The target is a CUB domain-containing protein: MYLLQSLPSSGVQDSQLEKVLTISAEGTLISPNFPHTYPRNTALVWRLVVPNNMRIQVHFDQRFGLEEPEDGVCKYDFVELEDLTERSVVGRWCGAEPLSNSYVSKGSQLRVRFISDEYFPSAPGFCIRYALQPMPQVKELPGETGALSPANETQ

The starting design is a 69-residue minibinder: RYYGFESRAAAEAELLFRYEALRDLAERKGVPLDMDAVLAELLAAFDKSPNFGFSLVKRYMREVDEAAQ

Backbone model:
């Protein structure tokens, strides 16, 4: 039996096991035990997926609390959002109550990562509220009847 | 609720429990800390926000572990 995929150890207990969440309605993604103290030694990754003609809108519930940043950097406990279409980190959050932030994905997939270390955690953790949003329509300018579709870059 | 606790008093009790755990850790590791000064600092941080207190006690625990190595 040729089993030995030695797991790479990136220095974190990050198993990289992604949980795929196929989303068809509004909902929430929470840290374990939200709105109570989240667990220690946790590394969770979710991939939020909607149909290809849709986008994902997310925002943080105001009930938020992870370990405070050190020198403005979230080094220990954090939640992180990645846009998989742009392959870029949208943000990494920790500490108390973030500003009311929302984000709309560029494509049909987002990745959420939650990390906590071995020390006593904070509370309440996080709650990301998500919803589906249709693709922007190409027809845009009032008075245009042509089917020309210069992609129109308005919000 | 109060930062995921039933009350401010419950959150403060948790802070004090963690303070005792920090003291015990420092004693076991032989790392000297001025525990009265630490408690005063933790309570001041907690008064601003429970998570400031929780985060500060956690920072002290990391420092104790690092100093013991």
């Amino acid at each position: 039996m040729y089993l030995l995929q030695s797991l790479p150890s990136s220095g974190v207990q990050d198993s990289q096991l992604e949980k795929v969440l196929t989303i068809s309605a509004e909902g929430t993604l929470i840290s374990p035990n939200f709105p109570h103290t989240y667990p220690r030694n946790t590394a969770l990754v979710w991939r939020l997926v909607v149909p290809n003609n849709m986008r994902i809108q997310v925002h943080f519930d105001q009930r938020f609390g992870l370990e405070e940043p050190e020198d403005g950097v979230c080094k220990y406990d954090f939640v992180e959002l990645e846009d998989l279409t742009e392959r870029s980190v949208v943000g990494r959050w920790c500490g108390a109550e973030p500003l009311s932030n929302s984000y709309v994905s560029k494509g049909s997939q987002l990745r959420v990562r939650f990390i906590s270390d071995e020390y006593f955690p904070s509370a309440p953790g996080f709650c990301i509220r998500y919803a589906l949003q249709p693709m922007p329509q190409v027809k845009e300018l009032p008075g245009e009847t042509g089917a020309l579709s210069p992609a129109n870059e308005t919000q | 609720r109060y930062y995921g606790f039933e009350s401010r008093a419950a959150a403060e009790a948790e802070l004090l429990f963690r303070y005792e755990a920090l003291r015990d850790l420092a004693e076991r590791k032989g790392v000297p800390l001025d525990m009265d000064a630490v408690l005063a600092e933790l309570l001041a941080a907690f008064d601003k926000s429970p998570n400031f207190g929780f985060s500060l006690v956690k920072r002290y625990m990391r420092e104790v572990d690092e100093a013991a190595q």

The site is made of target loops, where acidic Glu67, Glu68 and Asp117 lie alongside aromatic Tyr76, Tyr119 and Phe120. The starting binder meets them mainly with helix 3, helped by helix 1, while a binder loop reaches target His36. Nothing here is measured: the structures are predicted, and each effect on binding is judged from the computed interface.

## Mutant 1: Gly4Leu

Problem: Binder Gly4, in the loop, makes a backbone hydrogen bond to target His36. What does Gly4Leu do?

Solution: The predicted effect is strongly negative, and no reliable pose emerges. In this sequence, the loop may need glycine's flexibility or small size.

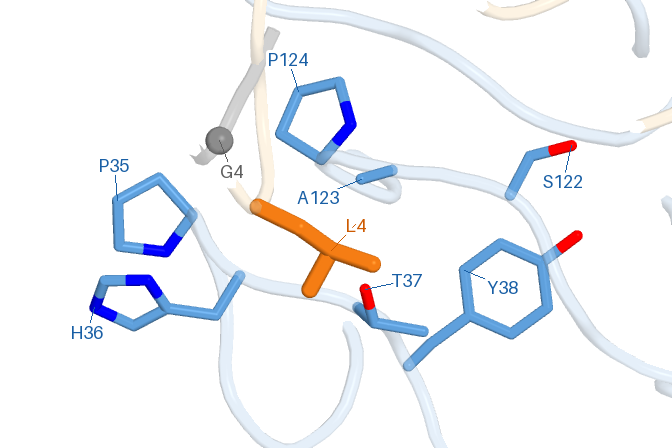
Gly4Leu laid onto the baseline pose, with the old residue gray, the new one orange, and target residues including His36 and Ala123 blue. Each close-up shows one of several predicted models, with close polar atoms joined by dashes; some don't hold up in repeat predictions, and the text doesn't count them.

## Mutant 2: Arg62Tyr

Problem: On helix 3, binder Arg62 forms salt bridges with target Glu67 and Asp117 and rests against Tyr76 and Tyr119. How does Arg62Tyr fare?

Solution: It badly underperforms in silico, leaving the binder's placement uncertain. A neutral ring presumably cannot satisfy the acidic pair.

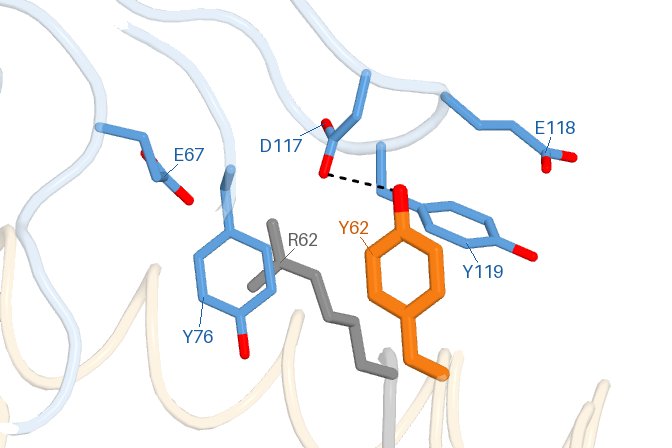
Arg62Tyr with target Glu67, Tyr76, Asp117 and Tyr119.

## Mutant 3: Arg59Leu

Problem: Binder Arg59, also on helix 3, only grazes target Pro69. What follows from Arg59Leu?

Solution: The edit is predicted to be damaging. Leucine finds no lasting partner. The contacts explain little, though losing positive charge near acidic loops may matter.

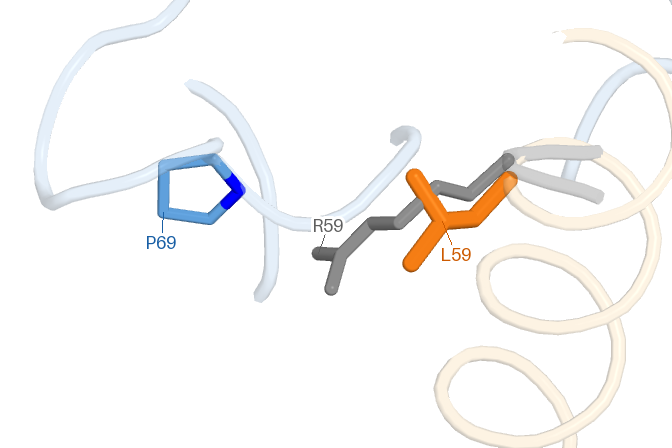
Arg59Leu with target Pro69.

## Mutant 4: Phe5Lys and Arg62Lys

Problem: Binder loop residue Phe5 brushes target Thr37 and Ala123, while binder Arg62 bridges the acidic pair. What happens with Phe5Lys plus Arg62Lys?

Solution: This mutant underperforms severely in silico, with no dependable pose. Lysine keeps arginine's charge but may lack the necessary reach and hydrogen bonding. Either edit could be responsible.

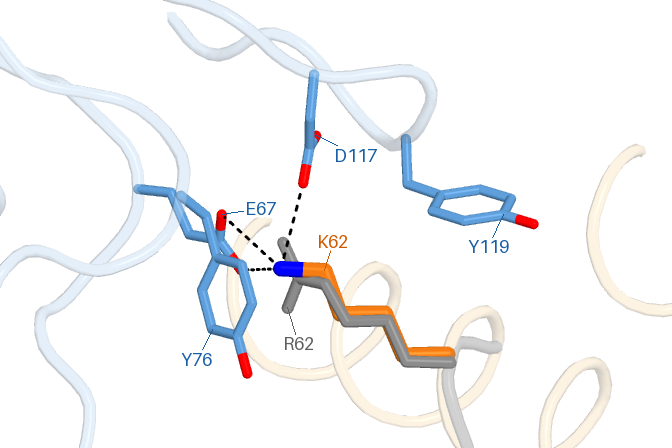
Arg62Lys with target Glu67, Tyr76, Asp117 and Tyr119.

## Mutant 5: Arg62His

Problem: Arg62His puts a polar ring among the target acids and tyrosines that arginine contacts. What is the effect?

Solution: It is predicted to be highly damaging, and the binder cannot be placed reliably. Histidine, shorter and mostly neutral, probably cannot sustain the salt bridges.

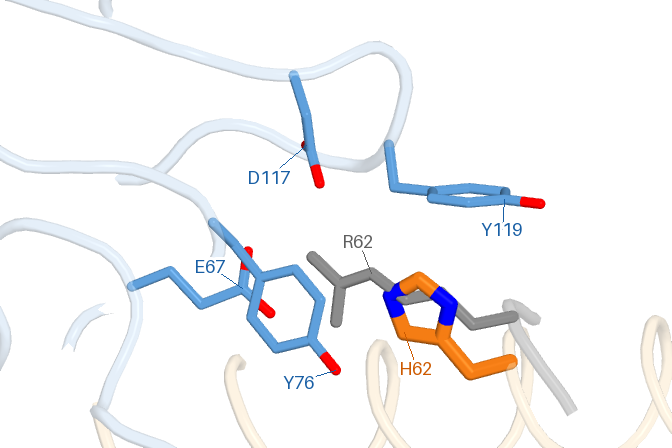
Arg62His beside target Glu67, Tyr76, Asp117 and Tyr119.

## Mutant 6: Ala21Gln

Problem: Binder Ala21, on helix 1, sits against target Phe120. What comes of Ala21Gln?

Solution: The predicted effect is positive, and this mutant becomes the baseline. Gln21 has no stable target contact, but binder Phe54 and Val57 now meet target Phe120, and binder Lys58 hydrogen-bonds to target Ser122. Binder Phe17 leaves that ring, while binder Gly4 and Arg18 lose their hydrogen bonds. The benefit seems indirect, with helix 3 taking over packing from helix 1.

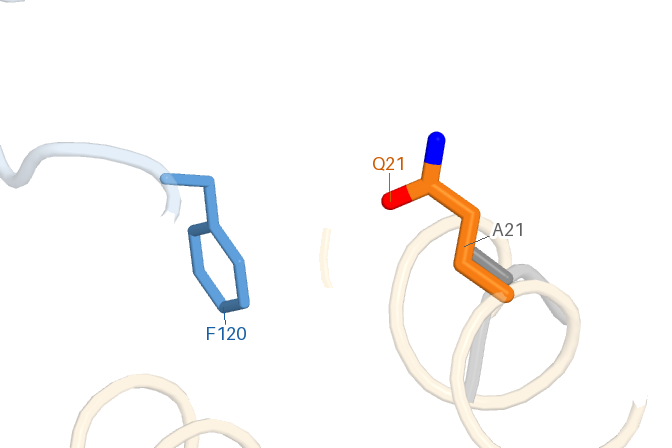
Ala21Gln with target Phe120.

## Mutant 7: Arg18Asp

Problem: Binder Arg18, on helix 1, leans on target Phe120. How does Arg18Asp compare?

Solution: It underperforms the baseline by a wide margin in silico and yields no trustworthy pose. Aspartate is probably too short and polar to cover the ring.

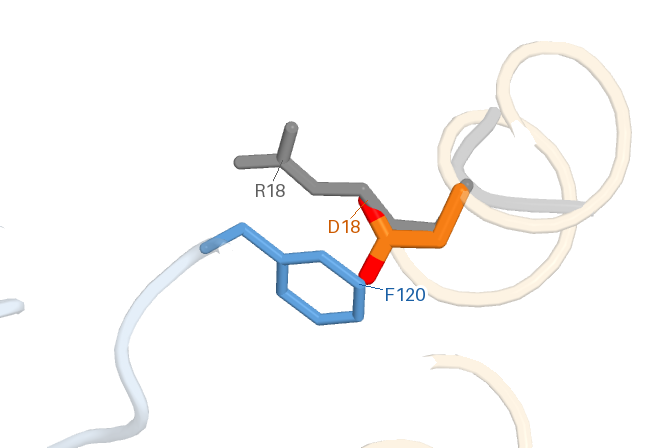
Arg18Asp laid onto the baseline pose, with target Phe120.

## Mutant 8: Gly4Leu and Lys29Glu

Problem: Binder Gly4 now only skims target Pro35, His36 and Ala123, and binder Lys29, on helix 1, has no regular target partner. What do Gly4Leu and Lys29Glu do together?

Solution: Their predicted effect is sharply negative, and the pose is uncertain. Loop bulk or added negative charge could be the cause.

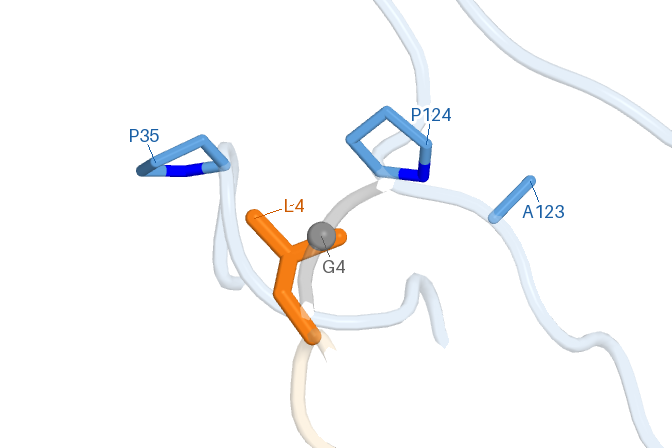
Gly4Leu with target Pro35, Ala123 and Pro124.

## Mutant 9: Gly4Leu and Phe52Lys

Problem: Binder Phe52, on helix 3, lies against target Glu68, and binder Gly4 has only its glancing contacts. What about Gly4Leu with Phe52Lys?

Solution: The pair outperforms in silico, and both edits join the baseline. Lys52 keeps the packing and adds a salt bridge to target Glu68, while Leu4 rests on target Ala123. Binder Asn51 gains contact with target Ala96, though binder Arg18 nears the like-charged target Arg40. The new bridge may steady a pose that accommodates leucine, but Phe52Lys is not tested alone.

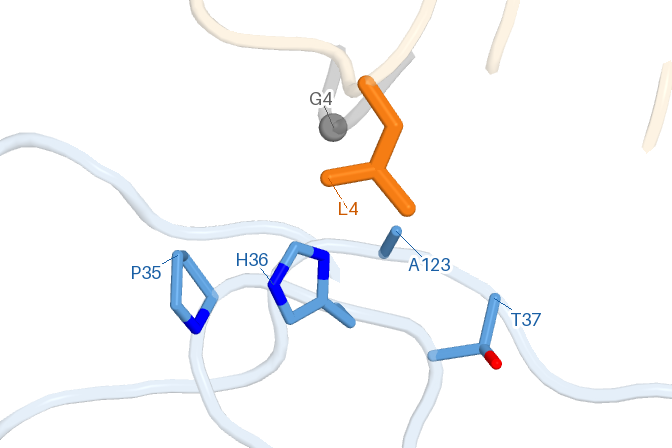
Gly4Leu with target Pro35, His36, Thr37 and Ala123.

## Mutant 10: Met61Ile and Arg62Met

Problem: On helix 3, binder Met61 covers target Tyr119 and Phe120, beside the salt bridges of binder Arg62. How do Met61Ile and Arg62Met fare?

Solution: They are predicted to be very damaging, with no credible pose. Losing the bridges is a likely cause, although branched isoleucine may also fit the rings poorly.

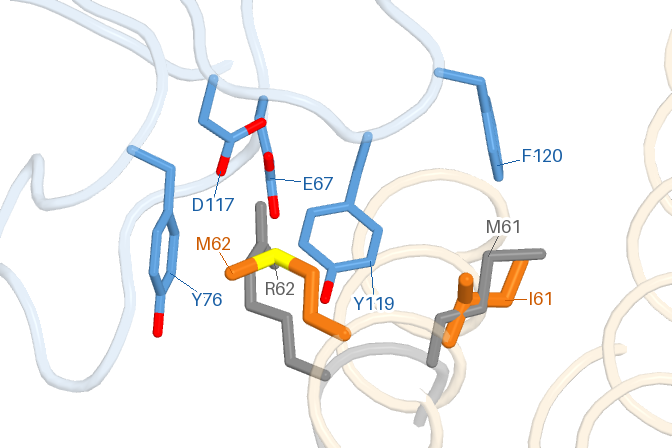
Met61Ile and Arg62Met laid onto the baseline pose, with target Glu67, Asp117, Tyr119 and Phe120.

## Mutant 11: Asn51Tyr and Ser55Asn

Problem: On helix 3, binder Asn51 hydrogen-bonds to the target's Leu66 backbone, Glu68 and Ser122, and touches its Ala96. Binder Ser55 nestles against target Glu68, bonding to its backbone. What do Asn51Tyr and Ser55Asn bring?

Solution: The predicted effect is strongly negative. The pose shifts, with Tyr51 against target Glu68 and Ala96 and Asn55 scarcely reaching the target. Larger side chains probably disrupt the close hydrogen bonding, though their shares cannot be separated.

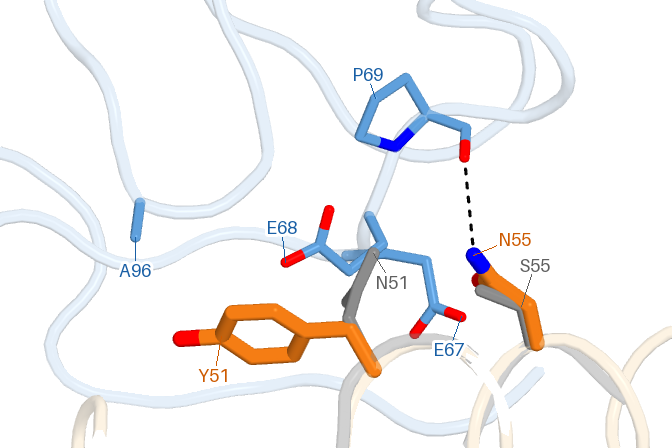
Asn51Tyr and Ser55Asn, the old binder laid onto the new pose, with target Glu67, Glu68 and Ala96.

## Mutant 12: Arg62Glu

Problem: Binder Arg62 still pairs with target Glu67 and Asp117. What does Arg62Glu do?

Solution: In silico it underperforms heavily, and no convincing pose appears. An acid facing these acids likely turns attraction into repulsion.

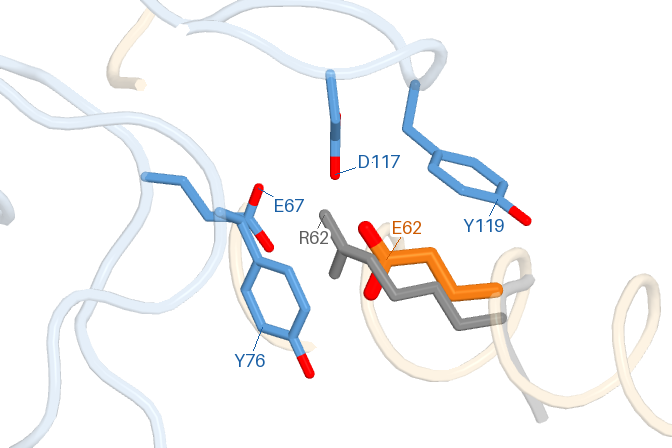
Arg62Glu laid onto the baseline pose, with target Glu67, Tyr76, Asp117 and Tyr119.

## Mutant 13: Ser55Asp

Problem: Binder Ser55 hydrogen-bonds to the backbone of target Glu68. How is Ser55Asp received?

Solution: It is predicted to be severely damaging, leaving the pose unresolved. Aspartate lacks serine's hydroxyl donor and probably repels the nearby target glutamates.

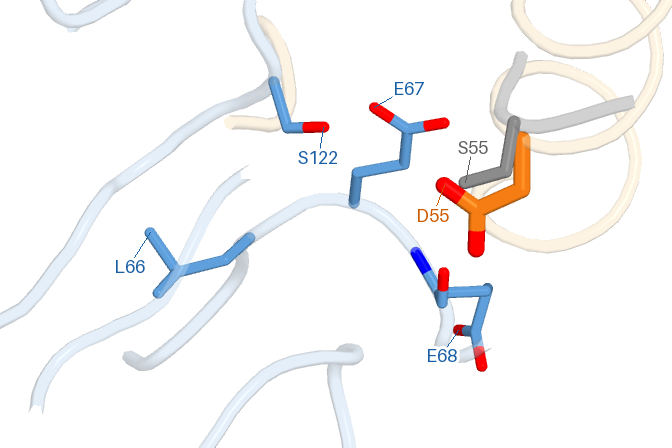
Ser55Asp laid onto the baseline pose, with target Leu66, Glu67, Glu68 and Ser122.

## Mutant 14: Glu66Ala

Problem: Binder Glu66, on helix 3, makes no persistent target contact. Does Glu66Ala matter?

Solution: It is predicted to be advantageous and enters the baseline. Ala66 has no steady partner either. Binder Leu4 and Phe54 now press against target Ser122, which loses its hydrogen bonds to binder Asn51 and Lys58. The contacts offer no clear explanation, but alanine may stabilize the helix or ease repulsion from the acidic site.

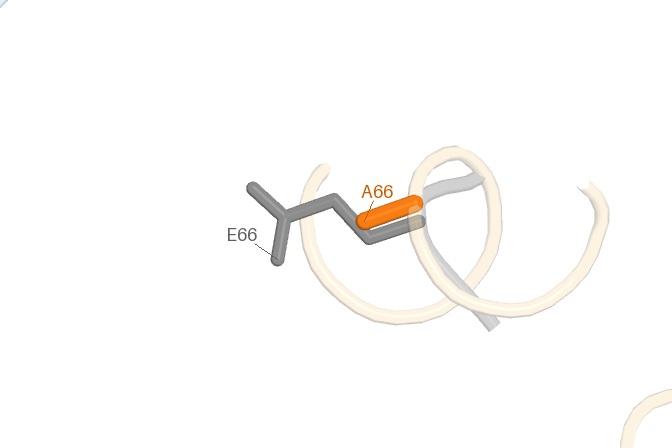
Glu66Ala, with no target residue close enough to draw.

## Mutant 15: Lys52Thr

Problem: Binder Lys52 lies along target Glu68 and forms a salt bridge with it. What results from Lys52Thr?

Solution: The predicted effect is negative. Thr52 still touches target Glu68 and hydrogen-bonds to it, while binder Asn51 loses its packing there. A neutral hydrogen bond seems a poorer match than a charge pair.

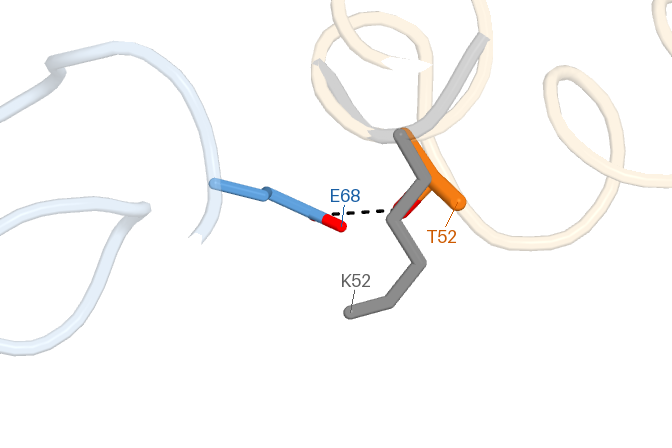
Lys52Thr with target Glu68.

## Mutant 16: Arg62His

Problem: Binder Arg62 retains its contacts with the target's acids and tyrosines. How does Arg62His fare on the present baseline?

Solution: Once again it greatly underperforms in silico, without a reliable pose. The gains elsewhere apparently cannot replace arginine's salt bridges.

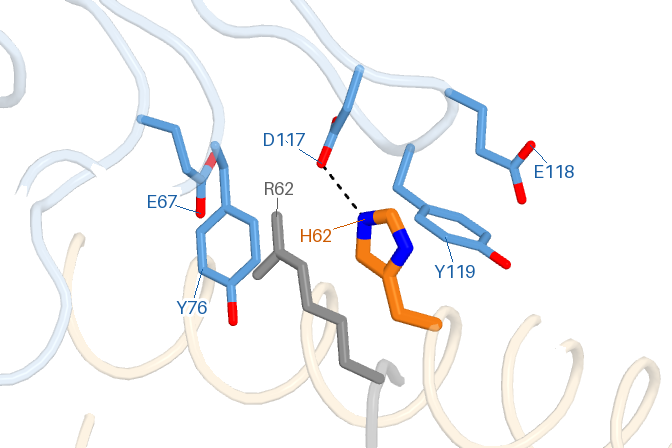
Arg62His with target Glu67, Tyr76, Asp117, Glu118 and Tyr119.

## Mutant 17: Leu4Ala and Asp65Glu

Problem: Binder Leu4 contacts target His36, Thr37, Ser122 and Ala123, and binder Asp65, on helix 3, hydrogen-bonds to target Tyr119. What follows from Leu4Ala plus Asp65Glu?

Solution: The combination is predicted to be highly damaging. Ala4 only grazes target Ala123, Glu65 loses the hydrogen bond, and binder Asn51 and Phe54 give up some packing. Either the smaller loop residue or the longer acid could account for it.

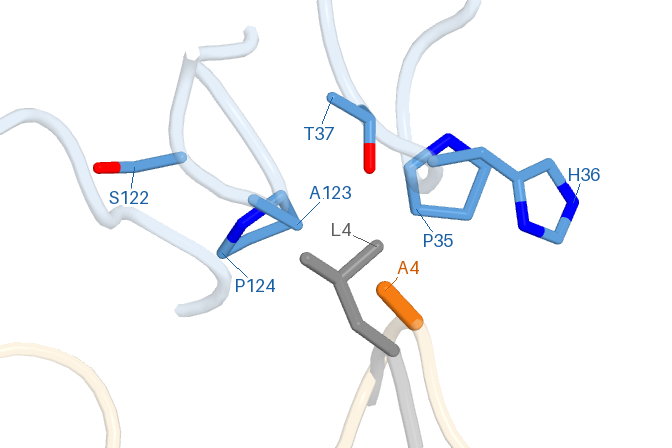
Leu4Ala with target His36, Thr37, Ser122 and Ala123.

## What the predictions favor

The best design carries Gly4Leu, Ala21Gln, Phe52Lys and Glu66Ala, has a confidently predicted interface, and far outperforms the start in silico: RYYLFESRAAAEAELLFRYEQLRDLAERKGVPLDMDAVLAELLAAFDKSPNKGFSLVKRYMREVDAAAQ

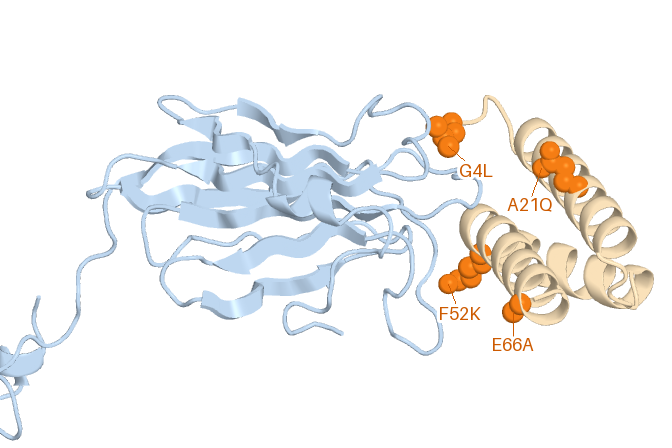
The final complex, with the target pale blue, the binder pale orange and the edited side chains as orange spheres.

In the models, binder helix 3 carries the interface, and the predictions favor positive side chains facing the target's acids. Binder Arg62 pairs with target Glu67 and Asp117, binder Lys58 with target Glu67, and binder Lys52 with target Glu68. Short polar side chains at binder positions 51, 55 and 65 supply hydrogen bonds, while the binder's hydrophobic Phe54, Val57 and Met61 cover target Phe120, helped by the long chain of binder Arg18.

The predictions also favor binder Gln21 and Ala66, apparently indirectly, and favor Leu4 only in designs that also carry Lys52. They argue against replacing binder Arg62, removing the positive charge at 52 or 59, enlarging 51 and 55 together, or placing an acid at 18, 55 or 62.